# Mutating a nanobody against a Marsarchaeota nucleotidyl transferase domain

A tyrosine on a helix, flanked by an isoleucine and a glutamate, marks the binding site on this target, a polymerase nucleotidyl transferase domain-containing protein from Candidatus Marsarchaeota.

Target sequence: MEPLRTLKTLKAWRSLVDTIKTELKEHFEEMYVYGSVLTGRLTGSSDIDVILVCTNCNVTQAKIMAYQIIEKKIGYENSLLFDITVIKYENKHKPPYLWLLKGAQRIF

Starting nanobody: EVQLVESGGGLVQPGRSLTLSCAASGFTFSPSYMGWYRQAPGKQRELVAAIHIKVIQYADSVKGRFTISRDNAKNSIYLQMNSLRPEDTALYYCAAKRSYDGPAYWGQGTQVTVSS

Structure prediction before any mutation:
């Protein structure tokens, strides 16, 4: 069923991330994963929480582009599992990202 | 055959609210982009609100007053329009794309008229 399929896919989140990271690296300086996928406390409503860091970008347009890349690589339904936040480099050292990134796994 | 069916339009007084609905059918795979556009007489069609996956965009003129939402199971989107103004008067169209770079499919539109 959909919740069990979603949970199984969330447990394999590293594979999805590996699939999308190469093209994302062409457009973003850094990528982090944080949240429940790292703690293993997953439910069918959990997301793959991602922070992408850019320099000299419009964060709204960059988020649109990120989801376009993700959709292209893993399809629409798997893209729905991702919760993308784009921040500028200067904001990574400010709350709340200062604290979020301390617990995050850096992907590139 | 792809069909987009809008509903919920009507005549309302300024300051009131309406909810528009759009149901999409005939897509083999759910469209990744759905949105609302509007066209007033003598003006070009303009974006009102759209959802692509989890990205939501609003026209500046409606931010804070309108809210778009999507029910993925029904391939339906909704537009909650609060604090309506006469300048919101337009024919409102639903649009969908299979993918962001693909062509748009359009509904026939639903009329919203805001007048005293």

Every structure and change in binding here comes from computation, not measurement. Residues are numbered sequentially along each chain, rather than by an antibody scheme. All mutations are in the binder, and each variant is compared with the parent sequence, the best design so far.

At the start, the binder's CDR2 lies against that tyrosine, target Tyr67. CDR1 meets target Tyr76, and CDR3 reaches target Ile64 and Gln68.

1. Q: Does serine in place of Val55 render the binder less effective? A: Yes, far less effective, by prediction. This CDR2 valine rests against target Lys63, Ile64 and Tyr67. Serine yields no reliable docked structure, perhaps because it is too small and polar to cover that patch.

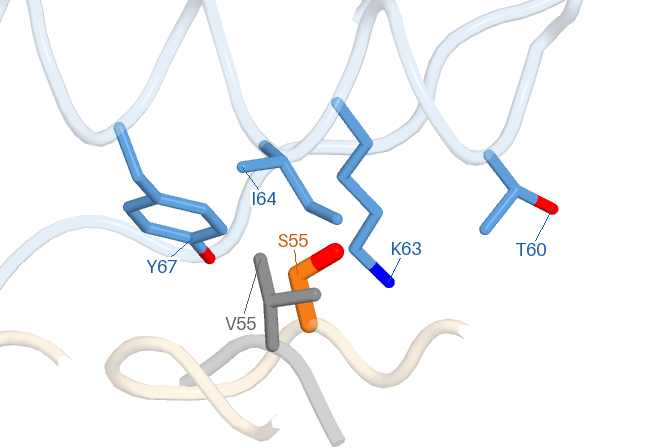
Serine in place of Val55, with the old side chain gray, the new one orange, and target Lys63, Ile64 and Tyr67 blue. These views use one predicted model apiece and draw its polar contacts as dashes; only those that persist from model to model count as bonds in the text.

2. Q: True or false: with phenylalanine in place of Val55, the binder no longer binds as well as the parent sequence. A: True, it is predicted to bind far less well. The binder cannot be placed with confidence. Since phenylalanine is also nonpolar, size and shape probably matter here too.

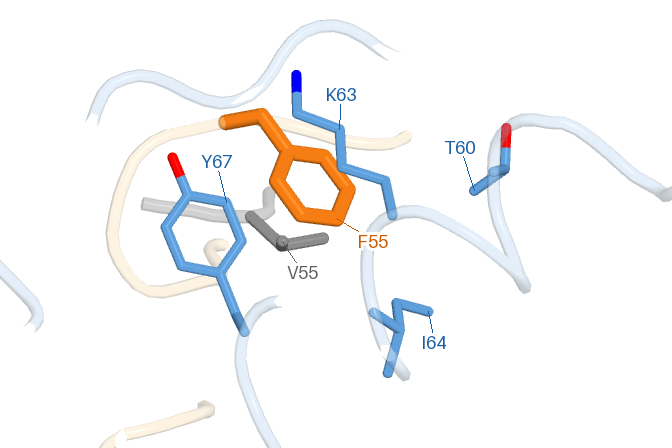
Phenylalanine in place of Val55, near target Lys63, Ile64 and Tyr67.

3. Q: Serine in place of Gly102 would impair recognition of the target. True? A: Not true; predicted recognition improves. Neither residue makes a lasting target contact from this CDR3 position, so contacts do not explain the gain. Ser102 joins the parent sequence.

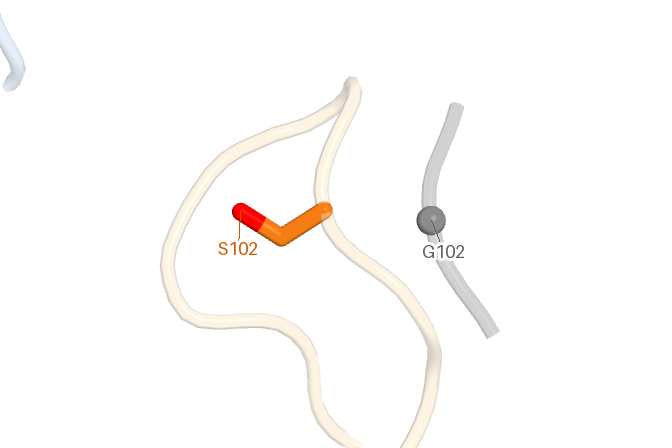
Serine in place of Gly102, with no target residue close enough to draw.

4. Q: Is the variant with phenylalanine in place of Lys54 a stronger or weaker binder? A: Far weaker, as modelled. This CDR2 lysine forms a salt bridge with target Asp47, lies against target Tyr67 and Leu80, and hydrogen-bonds to the target backbone at Leu80 and Phe82. A phenyl ring offers neither charge nor hydrogen bonds, and no dependable complex emerges.

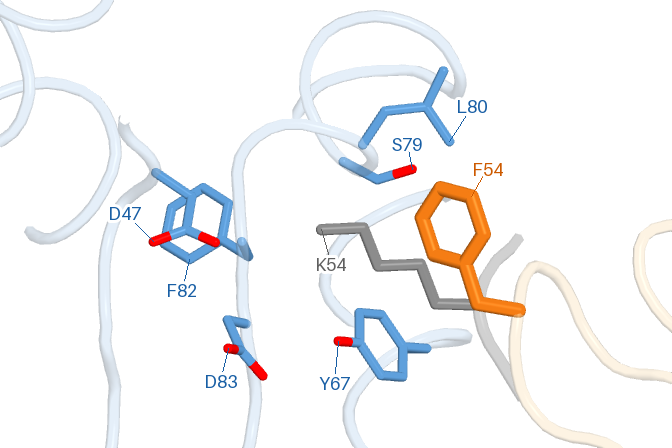
Phenylalanine in place of Lys54, near target Asp47, Tyr67, Leu80 and Phe82.

5. Q: Quick check on valine in place of Lys54: gain, loss, or wash? A: A predicted loss. Valine keeps only the contact with target Tyr67. The salt bridge and backbone hydrogen bonds disappear, suggesting that lysine's reach and charged tip both count.

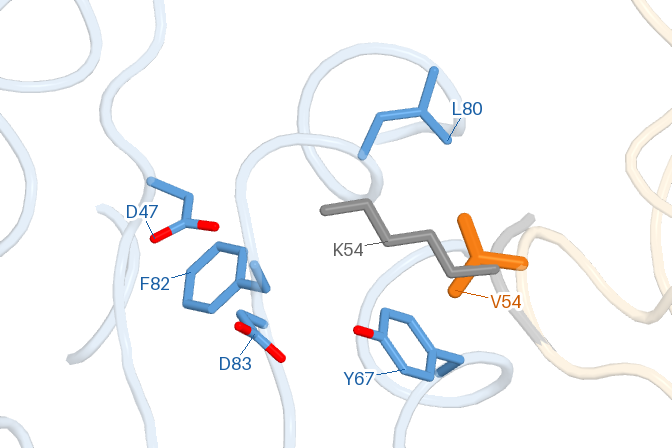
Valine in place of Lys54, near target Asp47, Tyr67 and Leu80.

6. Q: What is the binding outcome of proline in place of Ile53, with glycine in place of Ser99? A: A predicted reduction. In CDR2, Ile53 nestles among target Tyr67, Glu71, Tyr76, Ser79 and Leu80, whereas proline only grazes Tyr76. CDR3 position 99 makes marginal contact either way. The binder shifts: its Ser32 and His52 lose their hydrogen bonds to target Glu71, although its Lys54 gains a backbone hydrogen bond with target Lys63. Proline seems the likelier cause, but neither mutation is tested alone.

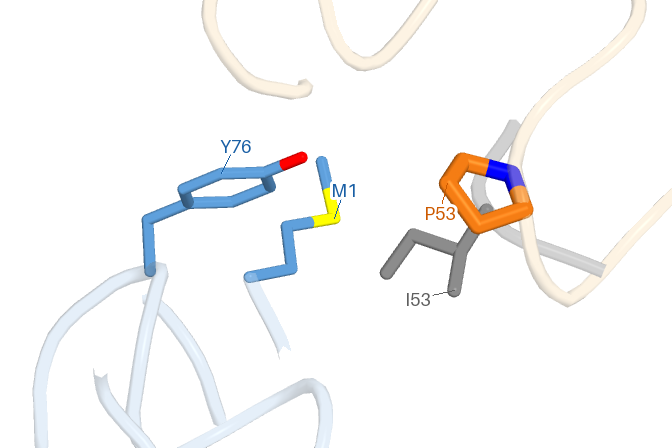
Proline in place of Ile53, near target Met1 and Tyr76, with the old binder laid onto the new pose.

7. Q: Does tyrosine in place of Ile53 make the binder less effective? A: Yes, it is predicted to be less effective. Tyrosine hydrogen-bonds to target Glu71 and reaches Gln68, but gives up target Ser79 and Leu80. Binder Ser32 and His52 lose their own bonds to that glutamate, so the larger ring may be disturbing its neighbours.

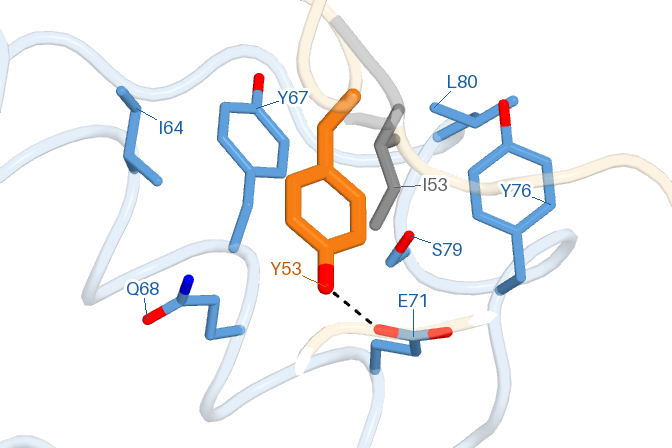
Tyrosine in place of Ile53, near target Tyr67, Gln68, Glu71 and Tyr76.

8. Q: True or false: with phenylalanine in place of Gln57, binding falls below that of the parent sequence. A: True, computed binding is weaker. Both side chains lean on target Ile64 from CDR2. The ring finds no new partner, and the contacts leave the decline unexplained.

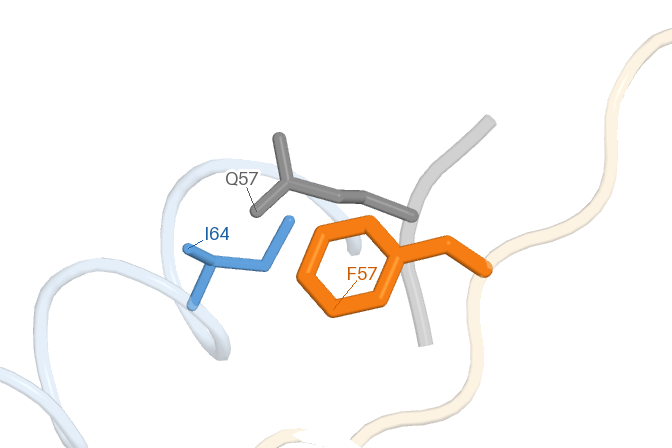
Phenylalanine in place of Gln57, beside target Ile64.

9. Q: Tryptophan in place of Lys54 would impair recognition. True? A: True, predicted recognition is severely impaired. No trustworthy arrangement of the two proteins is found. Like phenylalanine and valine, tryptophan cannot form a salt bridge with target Asp47, a plausible common cause.

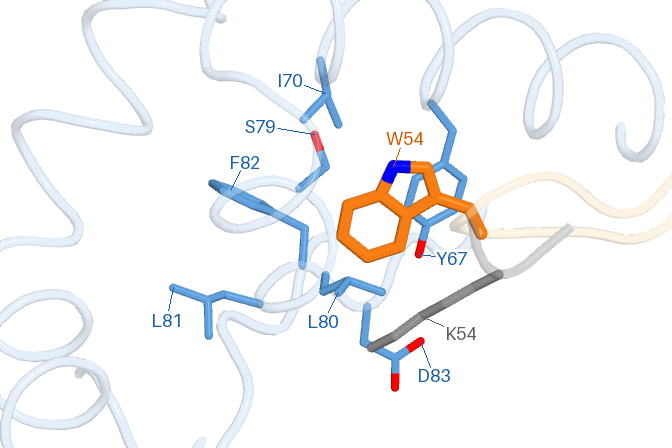
Tryptophan in place of Lys54, laid onto the earlier pose near target Tyr67, Leu80 and Phe82.

10. Q: Is the variant with phenylalanine in place of His52 stronger or weaker than the parent sequence? A: Much stronger, by prediction. This CDR2 histidine touches target Gln68 and hydrogen-bonds to target Glu71. Phenylalanine drops that bond but lies across target Ile64, Tyr67 and Gln68, and covering this stretch of helix with a nonpolar ring appears to be worth more. Binder Tyr100 picks up target Ile64, and binder Asp101 hydrogen-bonds to target Gln68. Meanwhile, binder Gln57 eases off target Ile64, and binder Lys54 loses its bond to target Phe82. Phe52 is carried forward.

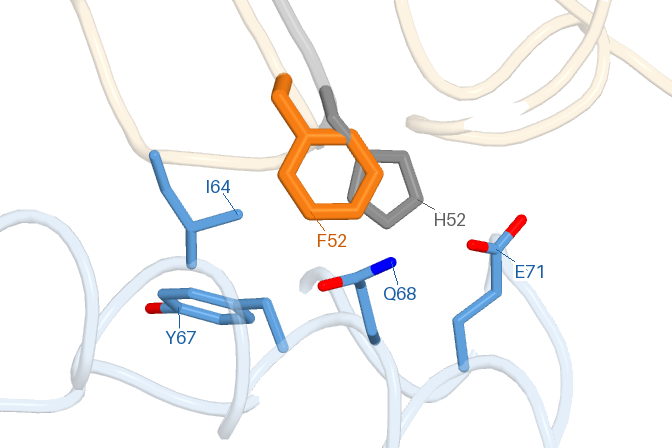
Phenylalanine in place of His52, near target Ile64, Tyr67, Gln68 and Glu71.

11. Q: Aspartate in place of Val55: gain, loss, or wash? A: A large predicted loss. Despite the positive charge of target Lys63 nearby, no convincing binding mode appears. Valine's nonpolar fit against target Ile64 and Tyr67 is probably something a carboxylate cannot replace.

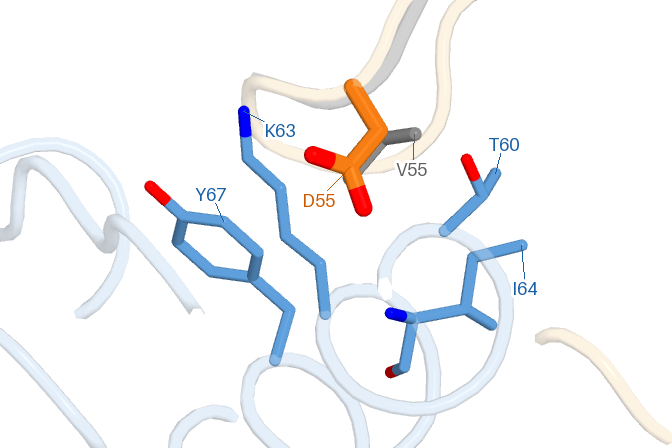
Aspartate in place of Val55, laid onto the earlier pose near target Lys63, Ile64 and Tyr67.

12. Q: What is the binding outcome of isoleucine in place of Pro31? A: A large computed reduction. This CDR1 proline only brushes target Tyr76, while isoleucine presses on both Tyr76 and Glu71. Although some contacts form elsewhere, binder Ser32 loses its hold on those same two residues, and binder Ile53 leaves target Ser79.

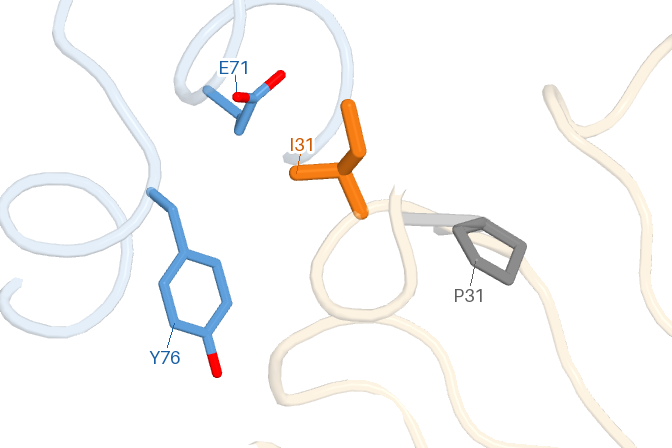
Isoleucine in place of Pro31, near target Glu71 and Tyr76, with the old binder laid onto the new pose.

13. Q: Does serine in place of Pro31 render the binder less effective? A: Yes, far less effective, as modelled. Serine hardly meets target Glu71, and binder Ser32 and Ile53 lose the same contacts as in the previous variant. Matching losses from such different replacements suggest that proline's rigidity holds the loop in position.

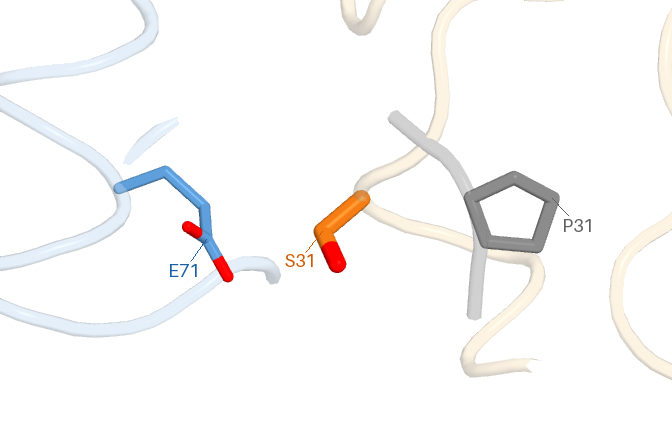
Serine in place of Pro31, near target Glu71, with the old binder laid onto the new pose.

14. Q: True or false: with histidine in place of Ser32 and glycine in place of Asp101, the binder no longer binds as well. A: True, predicted binding is far weaker. In CDR1, histidine keeps serine's hydrogen bond to target Glu71 and its contact with target Tyr76, while adding bulk against the glutamate. In CDR3, glycine loses the hydrogen bond to target Gln68. Either mutation, or both, could be responsible.

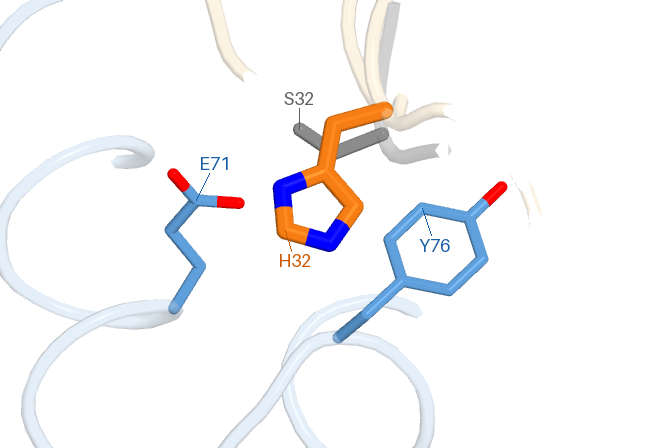
Histidine in place of Ser32, near target Glu71 and Tyr76.

15. Q: Glycine in place of Ser30 would impair recognition. True? A: True, recognition is expected to suffer. Serine rests on target Tyr76, which glycine merely skims. Binder Pro31 now settles against target Glu71 and Tyr76, binder Ser32 loses both, and binder Ile53 loses target Ser79. Glycine's flexibility may let CDR1 rearrange.

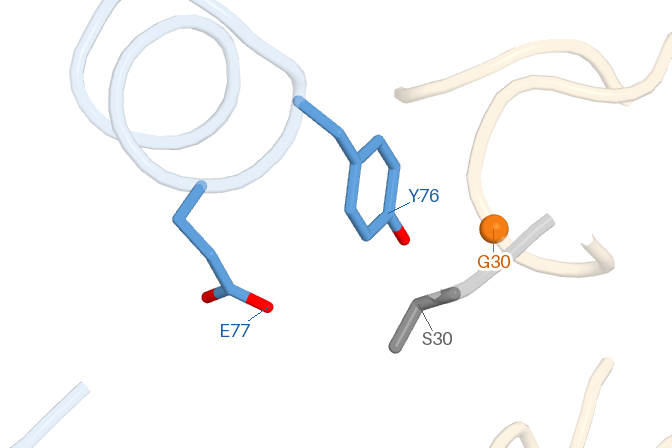
Glycine in place of Ser30, near target Tyr76 and Glu77.

16. Q: Is the variant with methionine in place of Ile53 a stronger or weaker binder? A: Far weaker, by prediction. Methionine meets the same target residues, Tyr67, Glu71, Tyr76, Ser79 and Leu80, so the contacts give no explanation. Taken with proline and tyrosine, it suggests a preference for isoleucine's compact, branched shape.

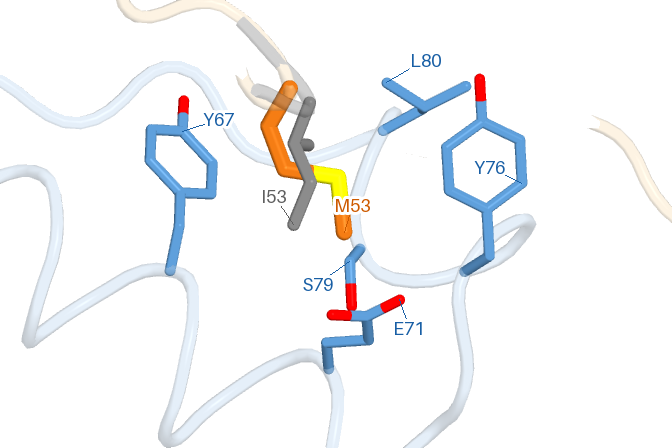
Methionine in place of Ile53, near target Tyr67, Glu71, Tyr76, Ser79 and Leu80.

17. Q: Quick check on leucine in place of Gln57, with lysine in place of Arg98: gain, loss, or wash? A: A predicted gain. Leucine sits against target Ile64, which the parent's glutamine now only grazes. In CDR3, arginine and lysine alike scarcely reach target Glu71. The nonpolar contact may help, but the effects are not separated, and phenylalanine at 57 meets Ile64 in an earlier parent yet fares worse. Both mutations are kept.

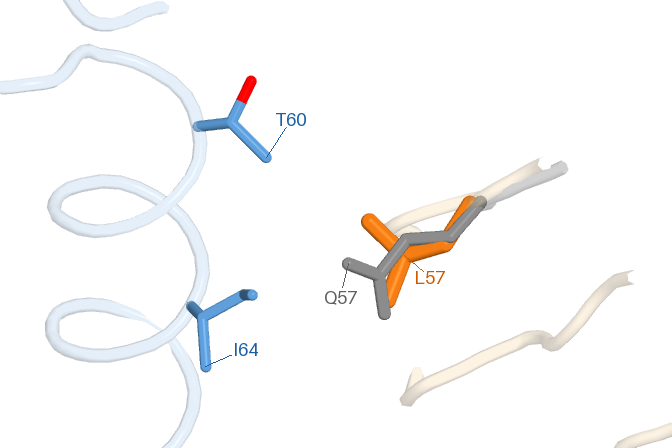
Leucine in place of Gln57, near target Thr60 and Ile64.

18. Q: What is the binding outcome of tryptophan in place of Val55? A: A large predicted reduction. The binder's placement becomes uncertain, probably because the double ring is too big for valine's seat against target Lys63, Ile64 and Tyr67.

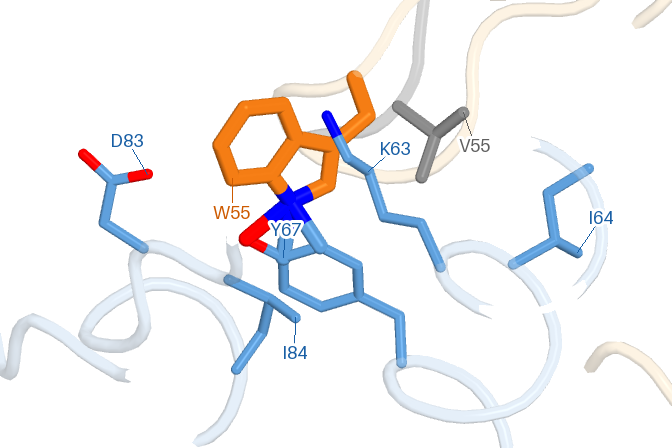
Tryptophan in place of Val55, near target Lys63, Ile64, Tyr67 and Asp83.

The best design overall is variant 17, which differs from the start by Phe52, Leu57, Lys98 and Ser102. It is predicted to bind far better than the starting nanobody, with a confidently modelled interface.

Final sequence: EVQLVESGGGLVQPGRSLTLSCAASGFTFSPSYMGWYRQAPGKQRELVAAIFIKVILYADSVKGRFTISRDNAKNSIYLQMNSLRPEDTALYYCAAKKSYDSPAYWGQGTQVTVSS

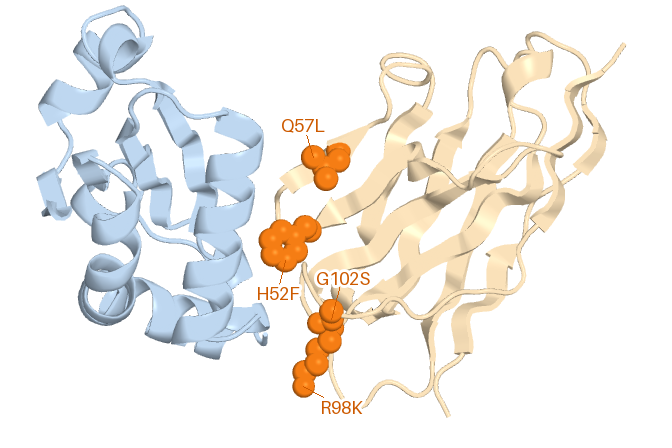
The whole final complex, with the target pale blue, the binder pale orange, and side chains that differ from the start as orange spheres.

## What this target wants from a binder

The predictions favor an interface carried by CDR2 around target Tyr67. On the binder, that means a nonpolar ring at 52, branched isoleucine at 53, lysine at 54 to reach target Asp47, and small, nonpolar valine at 55. In CDR1, they favor keeping Ser30, Pro31 and Ser32 beside target Glu71 and Tyr76. CDR3 adds Tyr100 and Asp101 near target Gln68. Binder Ser32 and Asp101 are tested only together, Leu57 and Lys98 are favored only as a pair, and Ser102 helps without a steady contact.

The predictions argue against polar or bulky side chains at binder position 55, uncharged ones at 54, reshaping 53, phenylalanine at 57, and loosening CDR1 at 30 or 31.